The target is a transcriptional repressor from Bacillota, possibly just one domain of it.

Target sequence: MERRMTRQRRLILDAVNSTTGHPTADMVYRMLQERGTGIGLATVYRNLNYLAEEGVIRKVTTPHSSDHFDGDTRPHYHAVCQSCGEVADVFLEPEGALIRRAEEACGYQLRSHEVIFYGLCKKCRDKINGGN

Starting binder sequence: GVRVRATGEVTAPGIVSVEDGIYTLRLPSDATDEEAEEFDRQLEAIAARARAGLDVREVIFAIDDPGMRRAPVEHFERLVAQR

In silico complex, binder last:
């Protein structure tokens, strides 16, 4: 019982780490189905949540969309394609000036922030801007 | 065809219940590993019944985690569409 769950969790983690695309639970499930693992969708999602709670992966929650999972746990920002829903890492140094300006505007001492950018991924941008 | 819908309200114990061809599949956010596996088994079993033309009129997915609510519906629909 415990050995089987440890193995399932390893396979799920390997699937997340095999891509930089920030998969949803359904995408991880389908990757594992293609490998013939027989792991069910609810089981995949439960293990992804466990791994995120343990800090092994990050869970990226977006409005009106399924959760995405990121094997890279370093602090960073995210960008969401409004056309296809793809999520990308944005590895930018935290903007100290932004945080200080926000503190001046609201009067709070700010201890953390998150930034999500919304726009078009390269593929979707090229389709829209490259059309003749 | 089978009517499928989802709700965030998990109002009863148990992974599956059925009344008059209406199946309710429940996945609470605190589900155990065994409960998640049962959910998966029941989803597949109900999809197989629907493919066989047996008495499956509606399936309600009661899932209190909004991040997981869409995927089981899509998965069920894919399974029902198989031959």
């Amino acid at each position: 019982m415990e050995r089987r769950m440890t193995r399932q969790r390893r396979l799920i983690l390997d699937a997340v780490n095999s891509t930089t695309g920030h998969p949803t639970a359904d995408m991880v499930y389908r990757m594992l189905q293609e490998r013939g693992t027989g792991i069910g969708l609810a089981t995949v999602y439960r293990n992804l949540n466990y791994l995120a709670e343990e800090g092994v992966i990050r869970k990226v929650t977006t409005p009106h969309s399924s959760d995405h999972f990121d094997g890279d746990t370093r602090p960073h920002y995210h960008a969401v394609c409004q056309s296809c829903g793809e999520v990308a890492d944005v590895f930018l140094e935290p903007e100290g000036a932004l945080i200080r300006r926000a503190e001046e505007a609201c009067g709070y001492q700010l201890r953390s922030h998150e930034v999500i950018f919304y726009g078009l991924c390269k593929k979707c941008r090229d389709k829209i801007n490259g059309g003749n | 065809g089978v009517r499928v819908r989802a709700t965030g309200e998990v109002t009863a114990p148990g992974i599956v219940s059925v009344e008059d061809g209406i199946y309710t599949l429940r996945l609470p956010s605190d589900a155990t590993d065994e409960e998640a596996e049962e959910f998966d088994r029941q989803l597949e079993a109900i999809a197989a019944r629907a493919r066989a033309g047996l008495d499956v009129r509606e399936v309600i997915f009661a899932i209190d985690d909004p991040g997981m609510r869409r995927a089981p519906v899509e998965h069920f629909e894919r399974l029902v569409a198989q031959r």

Every structure and change in binding described here is a computational prediction, and none has been observed experimentally.

What happens with F39→G, which removes a ring in the binder's first helix that rests against the target's A42? The mutant shows a large predicted loss. Glycine makes no lasting contact with the target, and farther away the binder's D65 loses its hydrogen bond to the target's Y45. The ring probably supplies useful nonpolar cover for A42, and flexible glycine may also weaken the helix.

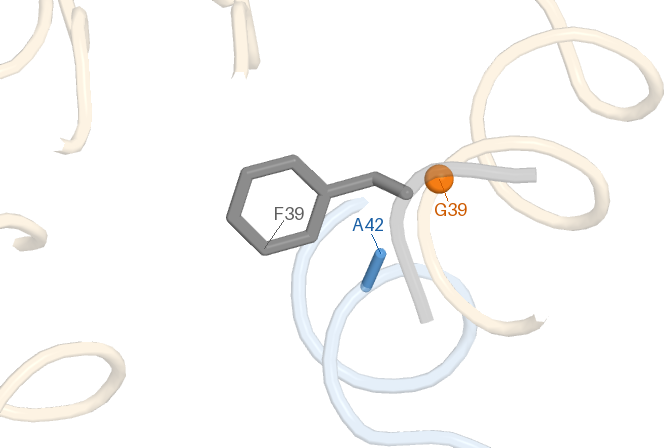
F39→G beside the target's A42, with the old side chain in gray, the new one in orange and target residues in blue. The close-ups each come from a single predicted structure, whose polar contacts are dashed; some don't hold up in repeat predictions, and the text doesn't count them.

How does D65→N fare? This binder loop aspartate lies against the target's Y45, hydrogen bonds to it and forms a salt bridge with K59, though it is also near the target's negative D67. The predicted loss is large. Asparagine keeps both interactions with Y45 but has no charge, so the salt bridge and the repulsion vanish together. The attraction to K59 seems to be worth more than the repulsion costs.

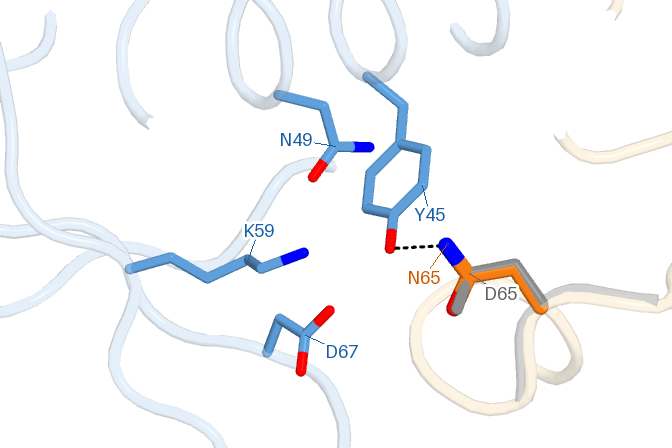
D65→N with the target's Y45, N49, K59 and D67.

What does M68→S do, at a spot in the binder's second helix where methionine leans on the target's L41 and Y45? It brings a large predicted loss, and the model cannot place the mutant reliably on the target. Small, polar serine presumably cannot cover the surface that the long, nonpolar methionine reaches.

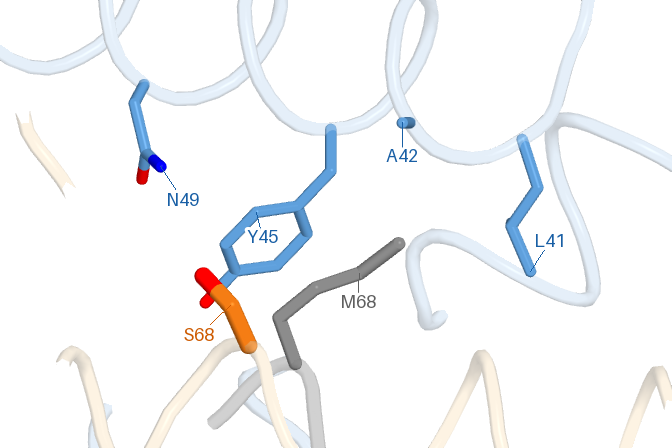
M68→S with the target's L41, A42, Y45 and N49.

What about A31→Q, in a binder loop where alanine hydrogen bonds through its backbone to the target's R46? A loss is predicted, though a more moderate one. The backbone bond survives and glutamine adds no new interaction. The contacts therefore do not explain the result, although the longer side chain may suit the loop less well.

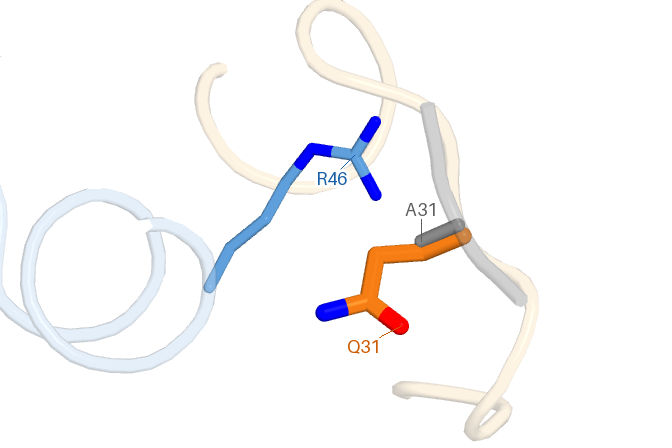
A31→Q beside the target's R46.

Where does the charge reversal R70→E lead, given that this arginine in the binder's second helix hydrogen bonds to the backbone of the target's H64? Predicted binding is essentially unchanged. Glutamate gives up that bond and only grazes the target's S66, which suggests that the bond contributes little. The starting design remains the template, the best design so far and the one on which the next mutant is built.

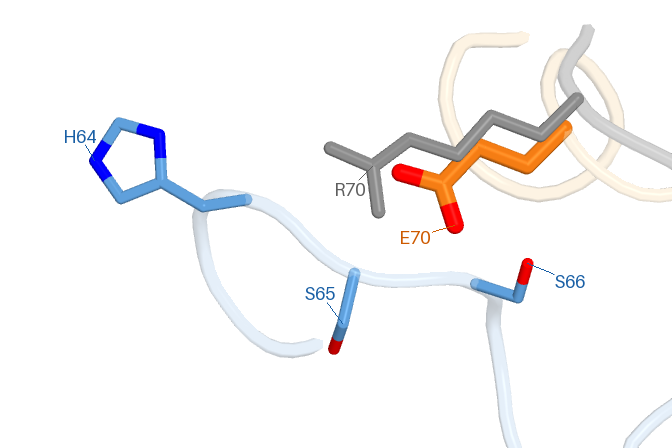
R70→E with the target's H64, S65 and S66.

What comes of D40→W? This aspartate in the binder's first helix sits against the target's G40, L41 and A42, and hydrogen bonds to the backbone of L41, A42 and T43 as well as to the T43 side chain. The result is a large predicted loss, with no dependable bound arrangement. Backbone NH groups at the start of a helix welcome a compact, negative acceptor, a role that the bulky tryptophan ring is unlikely to fill.

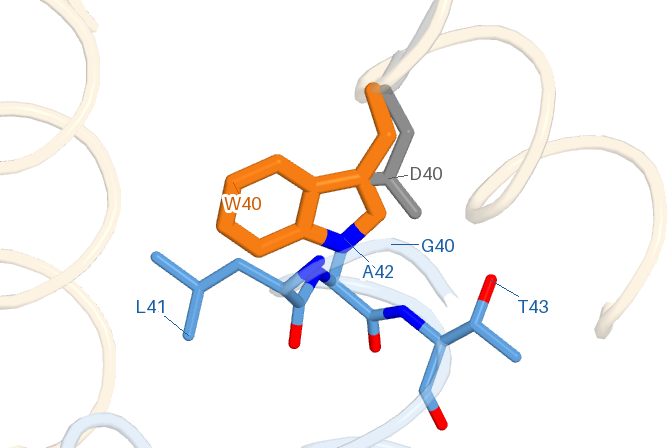
D40→W laid onto the template's pose, with the target's G40, L41, A42 and T43.

How does the binder respond to P72→L, where a proline in its second helix touches the target's L41? This mutant earns a predicted gain and becomes the template. Leucine contacts both L41 and A42, and the binder's neighboring A71 settles against the target's Y45. In exchange, the binder's L27 and A36 leave A42, and its D65 no longer hydrogen bonds to Y45. Leucine probably covers this nonpolar patch better, and it may make a more regular helix than proline does.

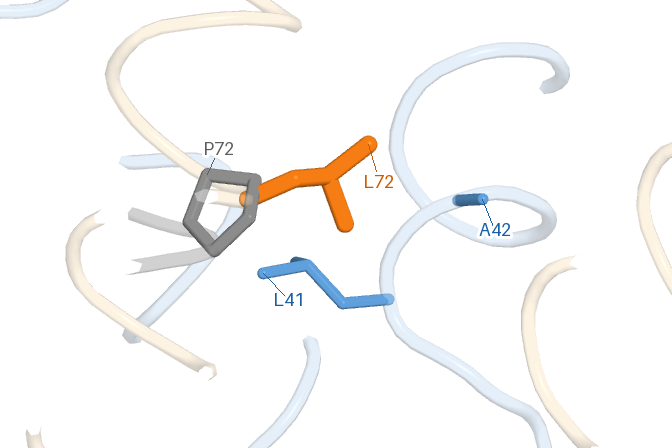
P72→L with the target's L41 and A42.

What follows from D40→Q, with the template's aspartate still bonded to the target's backbone from L41 to T43 and to the T43 side chain? The model predicts a large loss and finds no convincing way to dock the mutant. Glutamine can form hydrogen bonds, but it is longer and neutral. Polarity alone is apparently not enough, and the site may need aspartate's reach, its charge or both.

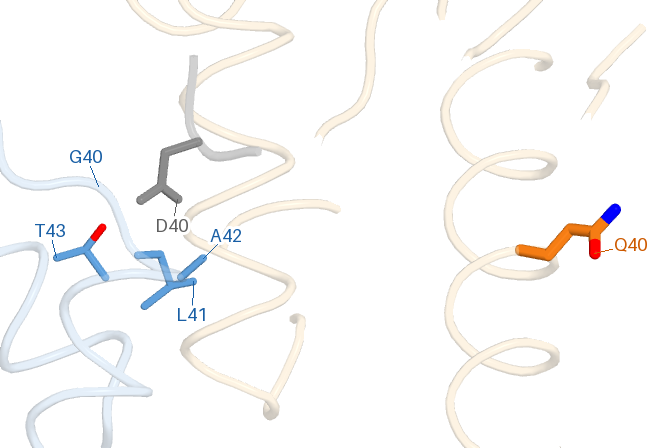
D40→Q laid onto the template's pose, with the target's G40, L41, A42 and T43.

And D65→W, now that this loop aspartate only brushes the target's N49 in the template? A large loss is predicted. Tryptophan lies against the target's Y45 and R46, and the binder's A36 and M68 pick up contacts, but its A71 comes off Y45 and its L72 off A42. The ring may disturb the seating of the second helix. Like asparagine, it also removes the negative charge, which may matter even when no salt bridge is evident.

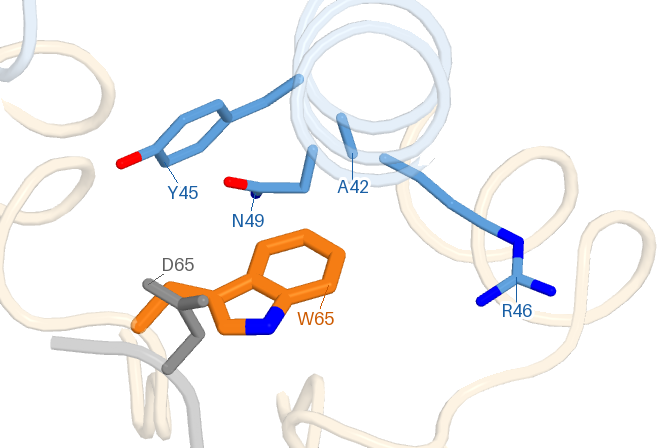
D65→W with the target's A42, Y45, R46 and N49.

What is the effect of G67→D, at a glycine in the binder's second helix that makes only glancing contact with the target's Y45 and D67? There is no appreciable predicted gain or loss, and the template stays. The new aspartate hydrogen bonds to Y45 and to the backbone of the target's D67, and touches S66. Elsewhere, the binder's D33 pairs with the target's R9 and its A36 meets R46. These additions may be offset by the cost of placing one negative side chain beside another, the target's D67.

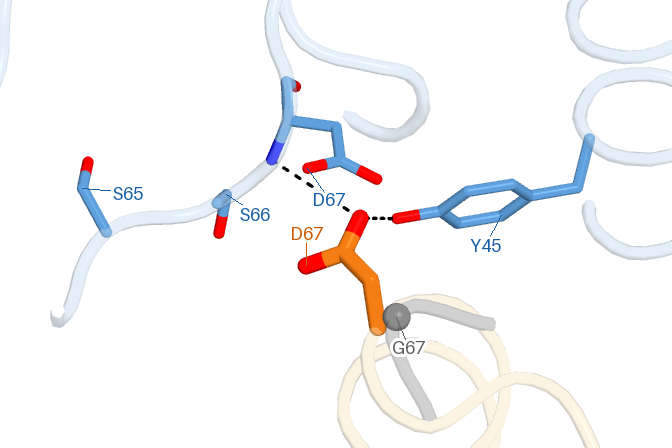
The binder's G67→D with the target's Y45, S65, S66 and D67.

How does L72→K turn out, replacing the binder leucine that covers the target's L41 and A42? The mutant suffers a large predicted loss, and its position on the target becomes uncertain. Lysine is long enough to reach, but would bring a charge to a nonpolar patch. Taken with the proline and leucine results, this suggests that the position rewards hydrophobic bulk.

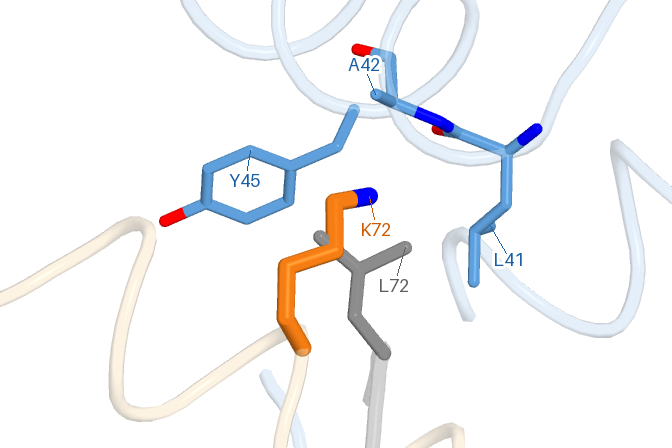
L72→K with the target's L41, A42 and Y45.

What does G53→S bring, at a binder loop glycine that has no consistent contact with the target? It gives a predicted gain, and the template now carries it along with L72. Serine also stays clear of the target, while the binder's D33 gains a salt bridge to the target's R9 and its A36 packs against R46. The same contacts appeared with G67→D to no net benefit, so they are not a full explanation. Serine might steady the loop by being less flexible than glycine.

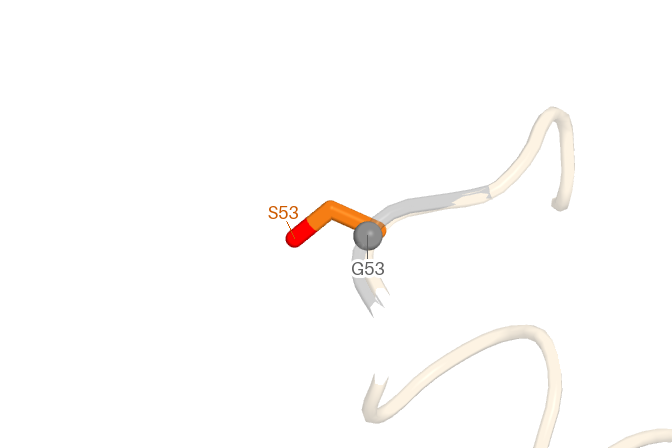
G53→S with the old binder laid onto the new pose and no target residue near enough to be drawn.

What happens when D40→Y puts a hydroxyl-bearing ring in place of the binder aspartate that grips the target from L41 to T43? The prediction is a large loss. Tyrosine hydrogen bonds to the target's Y29 and touches Y29, G40 and L41, but the backbone bonds are gone. The binder's F39 also leaves A42, its D33 leaves R9 and its E37 leaves Q8. The new contacts apparently cannot make up for the original network.

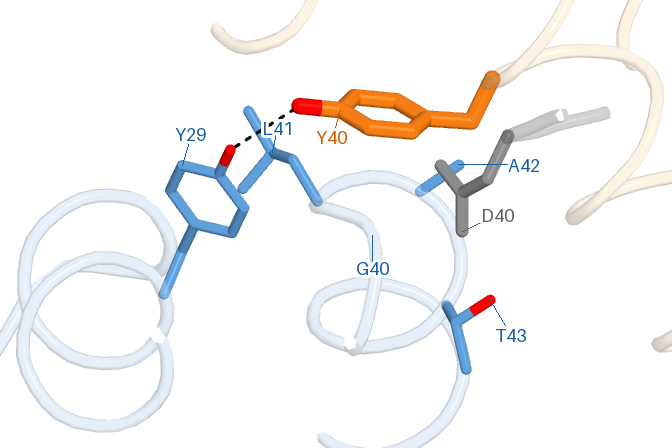
D40→Y with the target's Y29, G40, L41, A42 and T43.

How about D40→L, which exchanges that same hydrogen-bonding aspartate for a nonpolar side chain of similar shape? Here too the predicted loss is large, and no trustworthy complex emerges. Leucine branches as aspartate does, but its side chain cannot accept hydrogen bonds. All four replacements thus point to a need for a short, negatively charged acceptor.

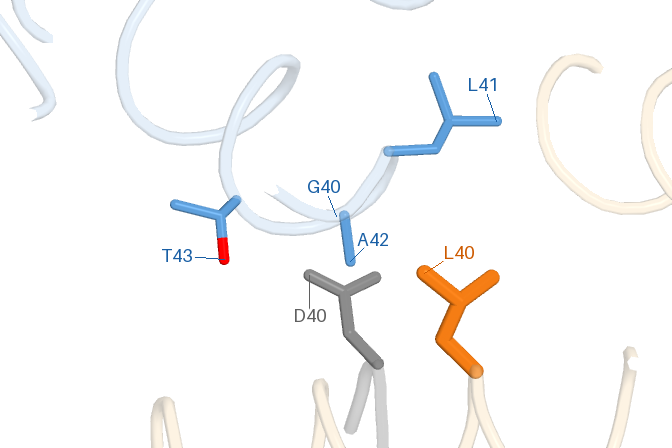
D40→L with the target's G40, L41, A42 and T43.

What does M68→K do to a template in which this methionine rests on the target's Y45? It produces a large predicted loss. Lysine still lies against Y45, but the binder's nearby D65 loses the hydrogen bond to the target's N49 and the salt bridge to K59 that it makes in the current template. The added positive charge may distract D65 or sit poorly near the target's basic residues. Considering serine as well, the position seems to need both length and nonpolar character.

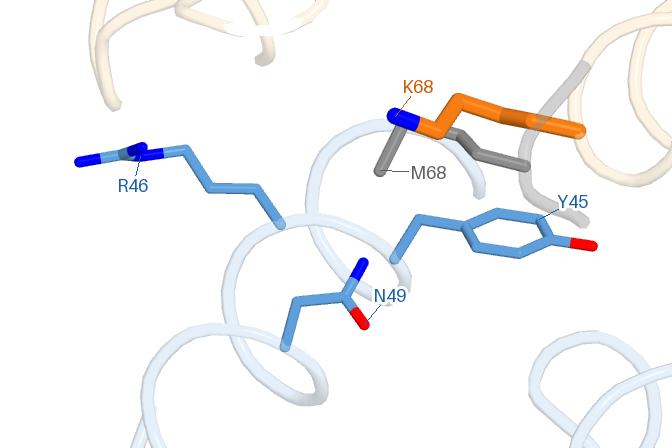
M68→K with the target's Y45, R46 and N49.

Where does E37→Q leave the design, when this glutamate in the binder's first helix forms a salt bridge with the target's R4 and a hydrogen bond with Q8? Predicted binding holds about level, and the template is retained. Glutamine keeps the bond to Q8 and loses the salt bridge, while the binder's D33 gains a hydrogen bond to the target's N47. The pairing with R4 appears dispensable, or else the new bond compensates for it.

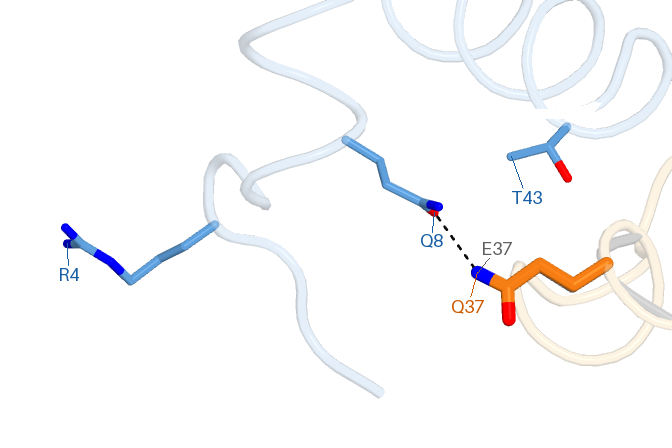
E37→Q with the target's R4, Q8 and T43.

What results from A36→Q, where a small alanine in the binder's first helix sits against the target's R46? The model predicts a loss. Glutamine touches the target's A42, T43 and R46 and hydrogen bonds to T43, yet the binder's D33 loses its salt bridges to R9 and R46, and its E37 loses the bond to Q8. The larger side chain probably crowds out better interactions made by its neighbors.

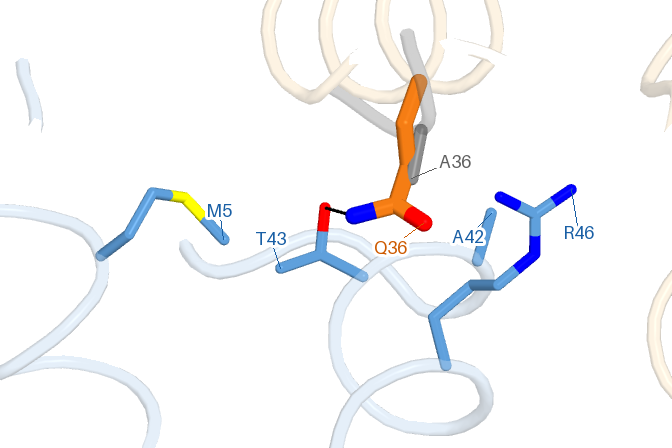
A36→Q with the target's M5, A42, T43 and R46.

The best design overall carries G53→S/P72→L. It shows a large predicted gain over the starting binder, and its interface is modelled with confidence.

Final binder sequence: GVRVRATGEVTAPGIVSVEDGIYTLRLPSDATDEEAEEFDRQLEAIAARARASLDVREVIFAIDDPGMRRALVEHFERLVAQR

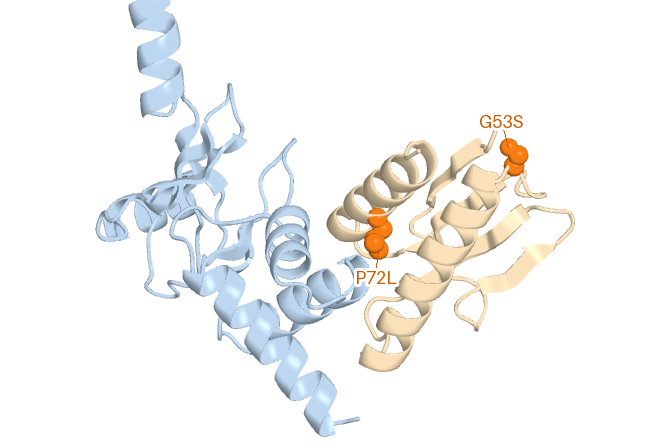
The final complex, with the target in pale blue, the binder in pale orange and the side chains that differ from the start as orange spheres.

The predictions favor a binder anchored on the target's stretch from G40 to R46. Aspartate at binder position 40 bonds to the backbone from L41 to T43, and no replacement tried can stand in for it. Around it, the binder's F39, M68 and L72 provide sizeable nonpolar side chains for the target's L41, A42 and Y45. Aspartate is also preferred at binder position 65, near the target's N49 and K59. Alanine does better than glutamine at binder positions 31 and 36, beside the target's R46, and serine does better than glycine at position 53, away from the interface.

The binder's D33 pairs with the target's R9 and R46, its H75 lies against Y29 and L41, and its R78 pairs with D26, but none of these is tested directly. Binder positions 37, 67 and 70 each tolerate the change in charge tried there. What the predictions discourage is replacing either anchoring aspartate, stripping down the side chains at 39 or 68, putting lysine at 68 or 72, and adding bulk that wins local contacts at the expense of neighboring ones.